Q: Which surface does the binder cover? The target is an (S)-ureidoglycine aminohydrolase cupin domain-containing protein from Amnibacterium: MAVWSASSVAIDLEPVGTAEGEQFAGATDLGDFGDGSFGVWTITEGVSTDVEADEVSVILAGRGSVEDLDTGAVVQLTAGTVLRLAAGVRTRWTITEPIRKVYVVR

The binder is a nanobody, which starts as: EVQLVESGGGLVQPGGSLRLSCAASGFTFEWYRMSWVRQAPGKGLEWVSYINDDGSYTNYADSVKGRFTISRDNSKNTLYLQMNSLRAEDTASYYCARLEGHLFLYSVWGQGTLVTVSS

The two are predicted to dock like this:
Amino acid sequence: MAVWSASSVAIDLEPVGTAEGEQFAGATDLGDFGDGSFGVWTITEGVSTDVEADEVSVILAGRGSVEDLDTGAVVQLTAGTVLRLAAGVRTRWTITEPIRKVYVVR
Amino acid sequence: EVQLVESGGGLVQPGGSLRLSCAASGFTFEWYRMSWVRQAPGKGLEWVSYINDDGSYTNYADSVKGRFTISRDNSKNTLYLQMNSLRAEDTASYYCARLEGHLFLYSVWGQGTLVTVSS
């Protein structure tokens, strides 16, 4: 049995920004879960794009939105939001308060 | 099959230059953020440089800033690292890596190309 405090896990940040400005993100992988892993992720204020992995996650803190660039759908992010991201989906993240989330990815 | 293949490494004297290439295949290269990562003999992995999907944003580790330039040509599915003013401490295997998603984890990377900086 192992336990962490998701709100306090230390996370090292790396750049993920665009021409619009700097933004940083990072994750601490806490271990394996089946053929995937789970952990805690954070991202700072800003705008960035990504191609997503197969993921389920829960937002713990922060505020922003995620746009599915193929469909145009937009999801608002606040504490308690549960995300389901399919592998290969193209996204744009617009973050107005730093996000912290718990994820399971495979 | 998703592949990244690095090339351009070799033996070079201090102060010299090399240009590394990373050829991508099996995926839509222009959609992905990319990094260069290196591993010196007997050491852990060290992040070197980052470039976003269209090349409009780049960043570098302090140890290489001002000497190395990351770039990409999305029409050729190729990532580059121009290395100038090379130093002995730059000796390492250099890997290109595809970043995937909200995760910092490198989802795909190549087999590496060795750069040796020696007098």
């Amino acid at each position: 049995m192992a336990v962490w405090s998701a709100s306090s896990v230390a996370i090292d940040l790396e750049p993920v920004g665009t021409a619009e400005g700097e933004q940083f993100a990072g994750a601490t992988d806490l271990g394996d879960f089946g053929d995937g892993s789970f952990g805690v992720w954070t991202i700072t204020e800003g705008v960035s794009t990504d191609v997503e992995a197969d993921e389920v996650s829960v937002i713990l803190a922060g505020r922003g939105s995620v746009e599915d660039l193929d469909t145009g759908a937009v999801v608002q992010l606040t504490a308690g939001t549960v995300l389901r991201l399919a592998a290969g989906v193209r996204t744009r993240w617009t973050i107005t308060e730093p996000i912290r989330k718990v994820y399971v990815v495979r | 099959e998703v592949q990244l293949v690095e090339s351009g490494g070799g033996l070079v004297q201090p102060g010299g230059s090399l240009r590394l290439s990373c050829a991508a295949s099996g995926f839509t290269f222009e959609w992905y953020r990319m990094s260069w990562v290196r591993q010196a003999p007997g050491k852990g992995l060290e992040w070197v440089s980052y470039i976003n999907d269209d090349g409009s944003y780049t960043n570098y580790a302090d140890s290489v800033k001002g000497r190395f330039t990351i770039s990409r040509d999305n029409s050729k599915n190729t990532l580059y690292l121009q290395m100038n003013s090379l130093r002995a401490e730059d000796t390492a295997s250099y890997y290109c890596a595809r970043l995937e998603g909200h995760l910092f984890l490198y989802s795909v990377w190549g087999q590496g190309t060795l750069v040796t900086v020696s007098s």

A: It covers mostly strands, including the target's W41 and the acidic stretch around D50, along with E14 to V16 and the loop that follows. Numbering runs sequentially along each chain. All structures and effects on binding here are computed, not measured.

Q: What does the binder substitution D53E do?

A: The modelled interface is about as good as before. The longer acid in CDR2 keeps the hydrogen bond to the target's T49. Binder R33 gains a bond to that residue's backbone, while binder S56 loses hold of target A19. The parent sequence, meaning the best design so far, stays.

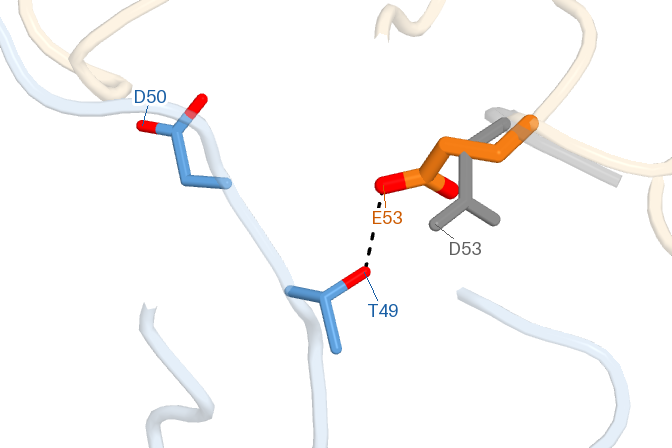
D53E near target T49 and D50, with the old side chain gray, the new one orange and target residues blue. Here and below, any dashes link polar atoms that lie close in one sampled model; only those that persist from model to model count as bonds in the text.

Q: And R33I, in CDR1?

A: It is expected to hurt. Isoleucine cannot replace arginine's salt bridge to target D50 and finds no steady partner. CDR2 also loses contacts with target P15, T18 and A19.

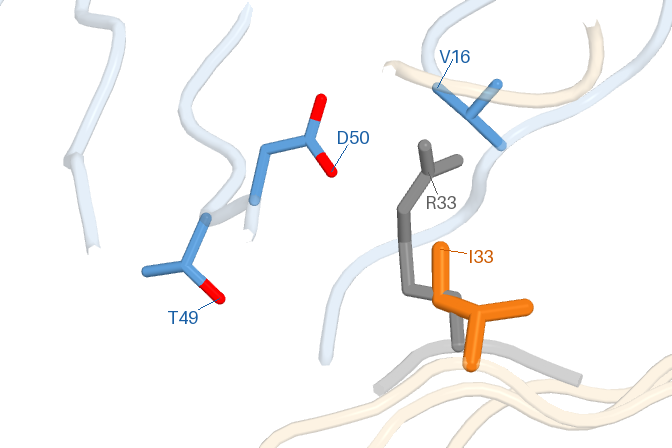
R33I with target V16, T49 and D50.

Q: What about Y57N with H102D?

A: The modelled interface deteriorates sharply, and the binder cannot be placed reliably. Its Y57 lay along the target's P15 and nearby loop, while its H102 hydrogen-bonded to target E52 and E55. Aspartate could be repelled by those acids, though either substitution may be responsible.

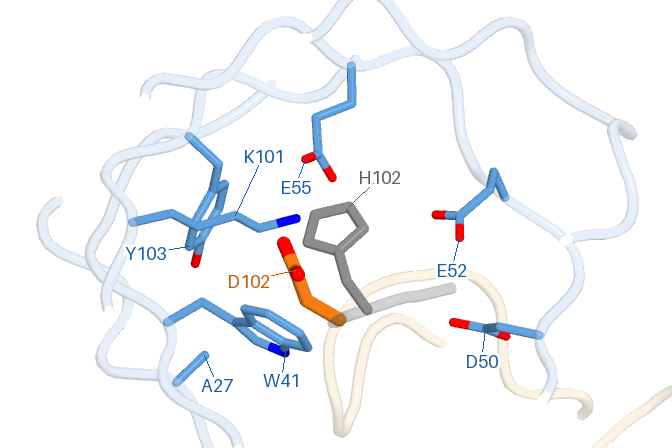
H102D amid target W41, D50, E52 and E55.

Q: How does H102W fare alone?

A: Predicted binding is essentially unchanged. Tryptophan keeps this CDR3 position's backbone bonds to target W41 and D50. It gives up the bonds to E52 and E55 but adds contact with V16, S48 and D50, apparently an even trade.

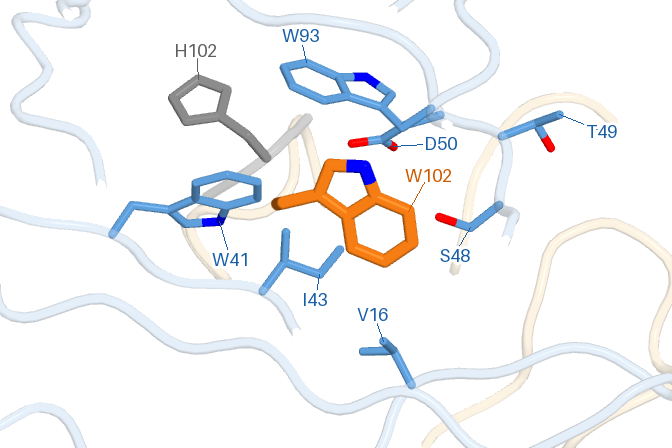
H102W with target V16, W41, S48 and D50.

Q: What happens with W31Y and S56D?

A: The pair is expected neither to help nor to hurt. Tyrosine rests against target R90 as tryptophan did. Aspartate still touches target A19, without serine's hydrogen bond to its backbone.

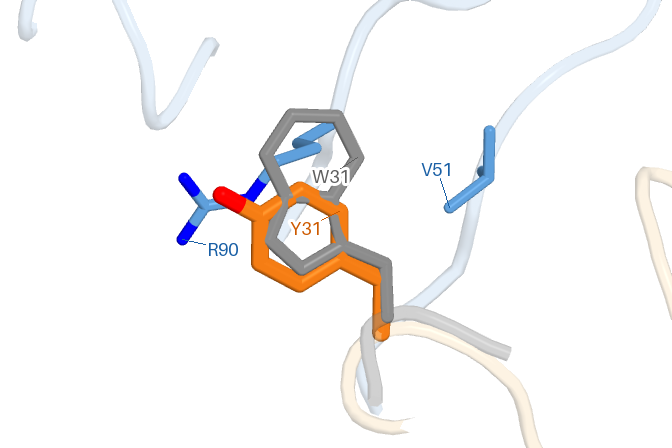
W31Y beside target V51 and R90.

Q: And R33M with G101P?

A: This mutant is predicted to destabilize the complex greatly, leaving no trustworthy pose. Methionine cannot form the salt bridge to target D50. Proline lacks an amide hydrogen and restricts the chain, which could disrupt glycine's backbone pairing with target V51.

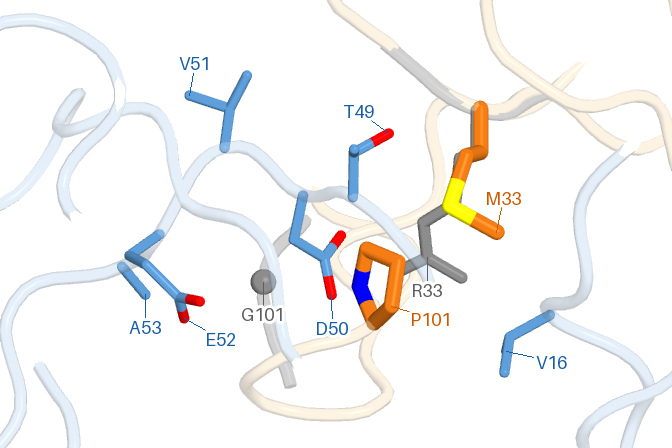
G101P and R33M, laid onto the parent's pose, near target V16, D50 and V51.

Q: What do S56R and Y57W do?

A: The modelled interface holds roughly level. Arginine finds no steady partner where serine held target A19. Tryptophan loses tyrosine's contacts with target P15 and E22, but stays against G17 and bonds to the T18 backbone. Binder L105 also reaches target V105.

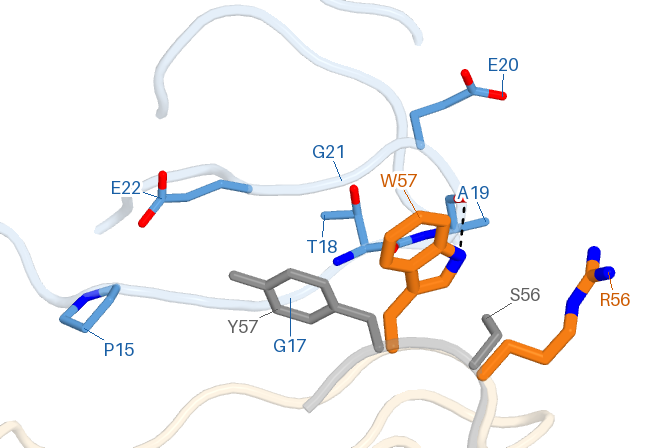
S56R and Y57W along target P15 to E22.

Q: What about R33Y with Y57V?

A: Together they are predicted to boost binding, and this mutant becomes the parent sequence. The pose shifts: Y33 trades the salt bridge for contact with target V16, and V57 settles against target P15 and V16. Binder Y50 gains a bond to the target's P15 backbone. Covering this nonpolar patch may outweigh the lost charge pair, although neither substitution is tested alone.

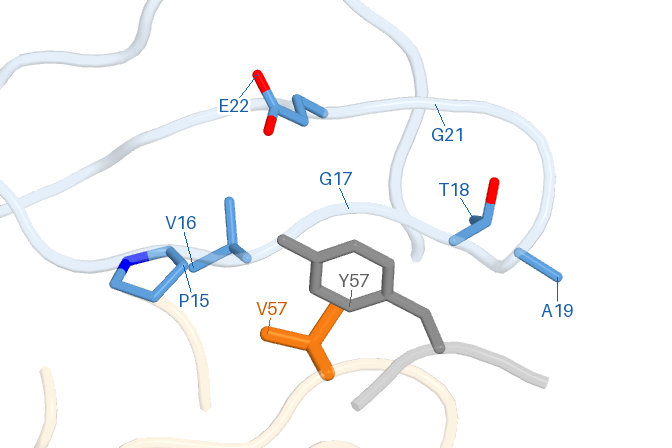
Y57V with target P15, V16 and the adjoining loop.

Q: How do S56N and N59Y fare on that parent?

A: They are predicted to diminish binding. Asparagine only grazes the target loop, where serine bonded to the A19 backbone. Y59 keeps contact with target P15 but loses the hydrogen bond to E14, and binder V57 slips off target V16.

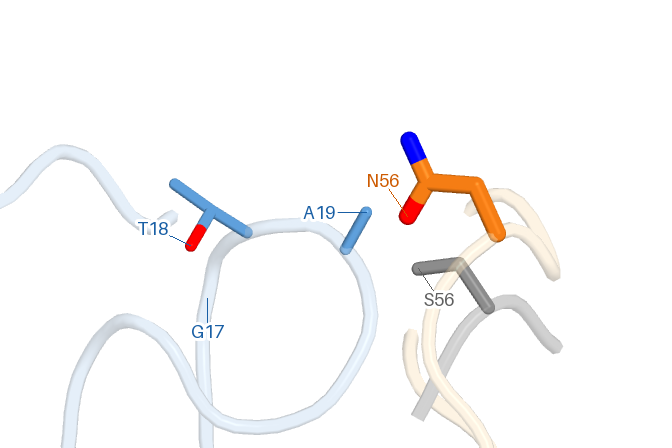
S56N beside target G17, T18 and A19.

Q: And W31M with V57L?

A: The modelled interface deteriorates severely, with no dependable placement. Binder W31 covered target V51 and R90, and V57 fitted against target P15 and V16. Losing the broad ring or lengthening the valine could each spoil the fit.

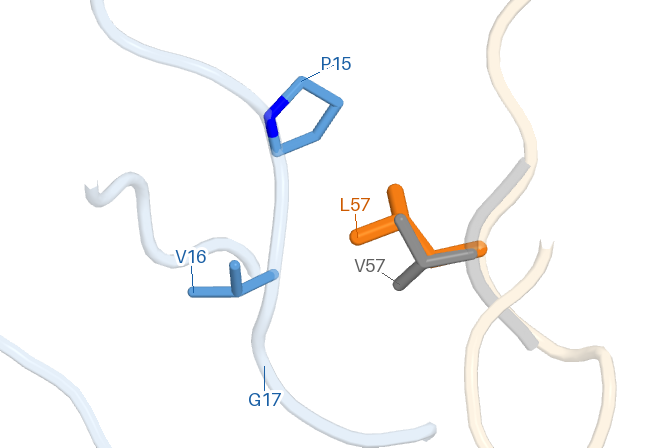
V57L, laid onto the parent's pose, with target P15, V16 and G17.

Q: What does H102L do?

A: It is predicted to stabilize the complex and is carried forward. Leucine keeps the backbone bonds to target W41 and D50 and the contacts with V16, W41 and I43. It gives up histidine's hydrogen bond to S48 but still touches that residue, and it reaches W93. This largely hydrophobic pocket seems to suit a medium-sized nonpolar side chain, since bulkier tryptophan brought no gain in the earlier pose.

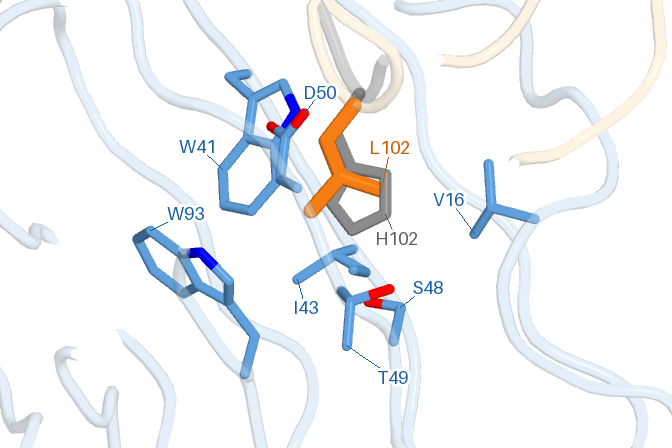
H102L among target V16, W41, I43, S48 and W93.

Q: What about Y32L with V57W?

A: They are expected to hurt badly, and the pose becomes uncertain. Binder Y32 had rested on target V51, and V57 on target P15, V16 and T18. Tryptophan at 57 was tolerated earlier, so the shifted pose may leave less room, or losing the Y32 ring may be the cause.

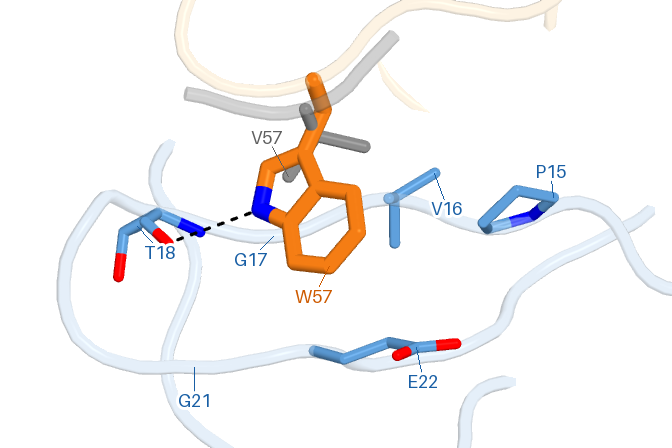
V57W near target P15, V16, G17 and T18.

Q: And G101L alone?

A: Predicted binding diminishes drastically, with no credible pose. Glycine's backbone was hydrogen-bonded to target D50. That close approach probably leaves little room for a side chain, which also fits the earlier proline mutant.

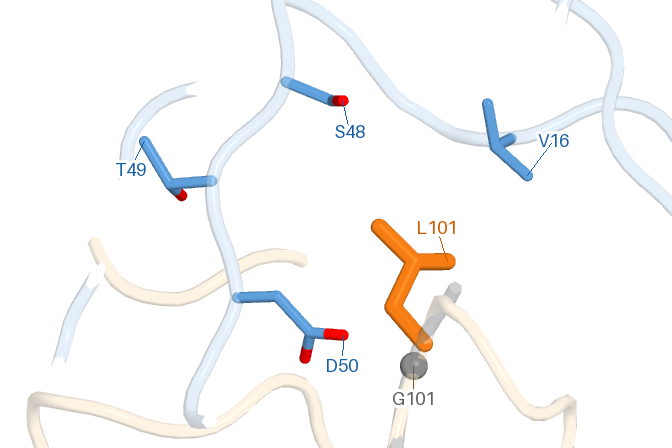
G101L near target V16, S48, T49 and D50.

Q: What happens with Y32F and L102P?

A: The pair is predicted to destabilize the complex severely, and no reliable arrangement emerges. Phenylalanine retains the ring that met target V51. Proline is the likelier cause, though unproven, because it would fill leucine's pocket poorly and disturb the backbone bonding to target W41 and D50.

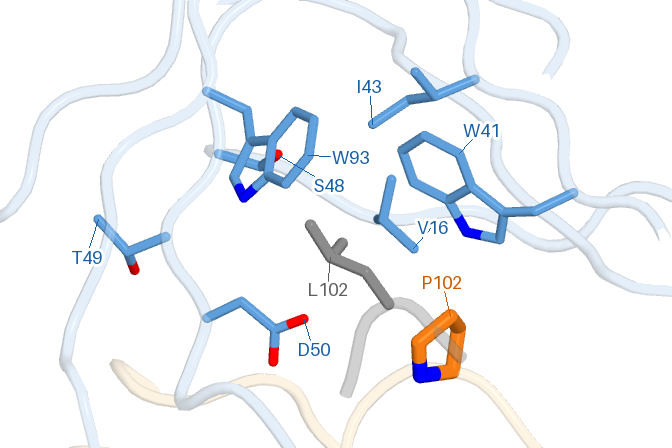
L102P, laid onto the parent's pose, with target W41, I43, D50 and W93.

Q: How does Y50K fare?

A: The modelled interface deteriorates greatly. Lysine forms a salt bridge with target E14 but loses tyrosine's contact with P15 and the bond to its backbone. An exposed charge pair is apparently a poor replacement.

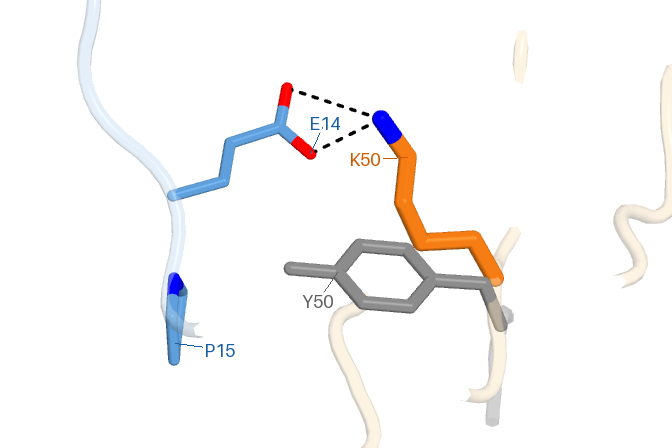
Y50K with target E14 and P15.

Q: And S56Y with E100Q?

A: They are expected to help, and both enter the parent sequence. The old residues only brushed the target. Now tyrosine lies against target T18 and A19, and glutamine bonds to the target's E52 backbone. Removing a negative charge beside that acidic stretch may also contribute, but the credit cannot be divided.

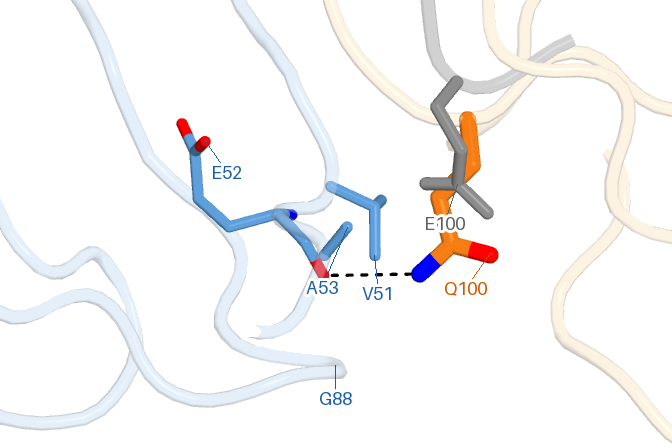
E100Q near target V51, E52, A53 and G88.

Q: What about Y50R with F104A?

A: This mutant is predicted to diminish binding sharply. Like lysine, arginine pairs with target E14 and forfeits the bond to the P15 backbone. Alanine loses phenylalanine's contacts with target E14 and V16, and binder L103 moves away from target W41 and Y103.

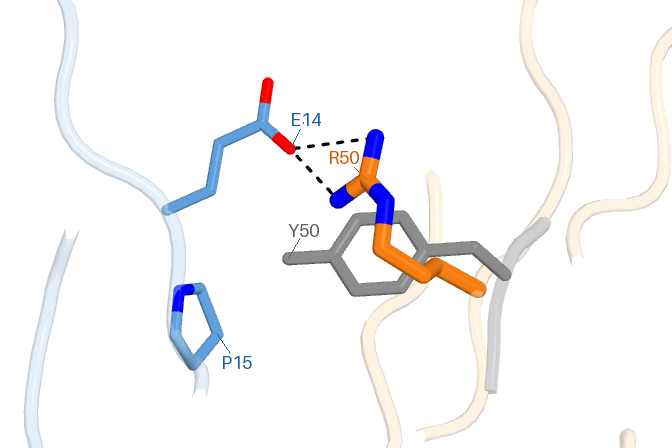
Y50R with target E14 and P15.

Q: And Y56D with F104M?

A: They are expected to hurt. Aspartate keeps contact with target A19 but not T18, while methionine leaves target E14 and only skims V16. Both remove an aromatic ring, so lost packing is a plausible reason.

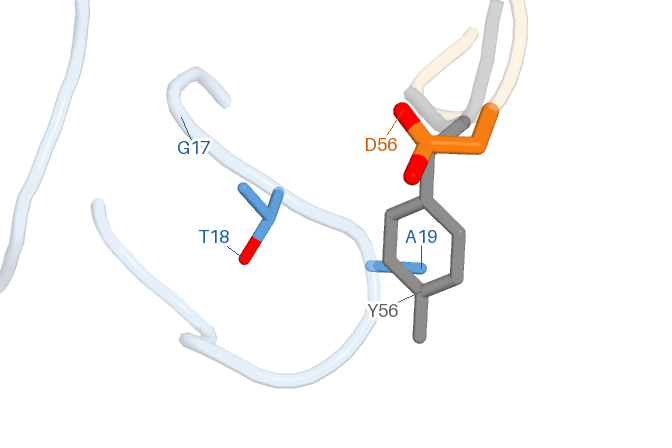
Y56D beside target G17, T18 and A19.

Q: Which design comes out best overall?

A: The one carrying R33Y, S56Y, Y57V, E100Q and H102L. Its modelled interface is confidently placed and greatly improved over the start: EVQLVESGGGLVQPGGSLRLSCAASGFTFEWYYMSWVRQAPGKGLEWVSYINDDGYVTNYADSVKGRFTISRDNSKNTLYLQMNSLRAEDTASYYCARLQGLLFLYSVWGQGTLVTVSS

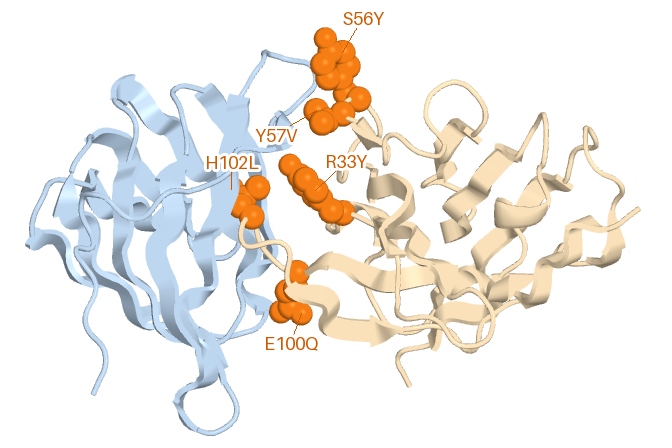
The final complex, with the target pale blue, the binder pale orange and side chains that differ from the start as orange spheres.

Q: What does this target want from a binder?

A: The predictions favor a CDR3 that hydrogen-bonds through its backbone to target W41, D50 and V51, with glycine at binder position 101 and leucine filling the pocket at 102. Binder L103 and F104 extend the nonpolar contact, and neutral Q100 suits the acidic edge.

Around target P15 and V16, they favor tyrosine at binder position 33 paired with compact valine at 57, plus Y50 and N59 for hydrogen bonds. Binder Y56 covers the target loop, while aromatic residues at 31 and 32 cover target V51.

They argue against a side chain at 101 and against trading Y50 for a positive charge, even one that makes a salt bridge. With less certainty, because these come from paired substitutions, they also disfavor proline or aspartate at 102, larger residues at 57 in the shifted pose, and removing the ring at 104.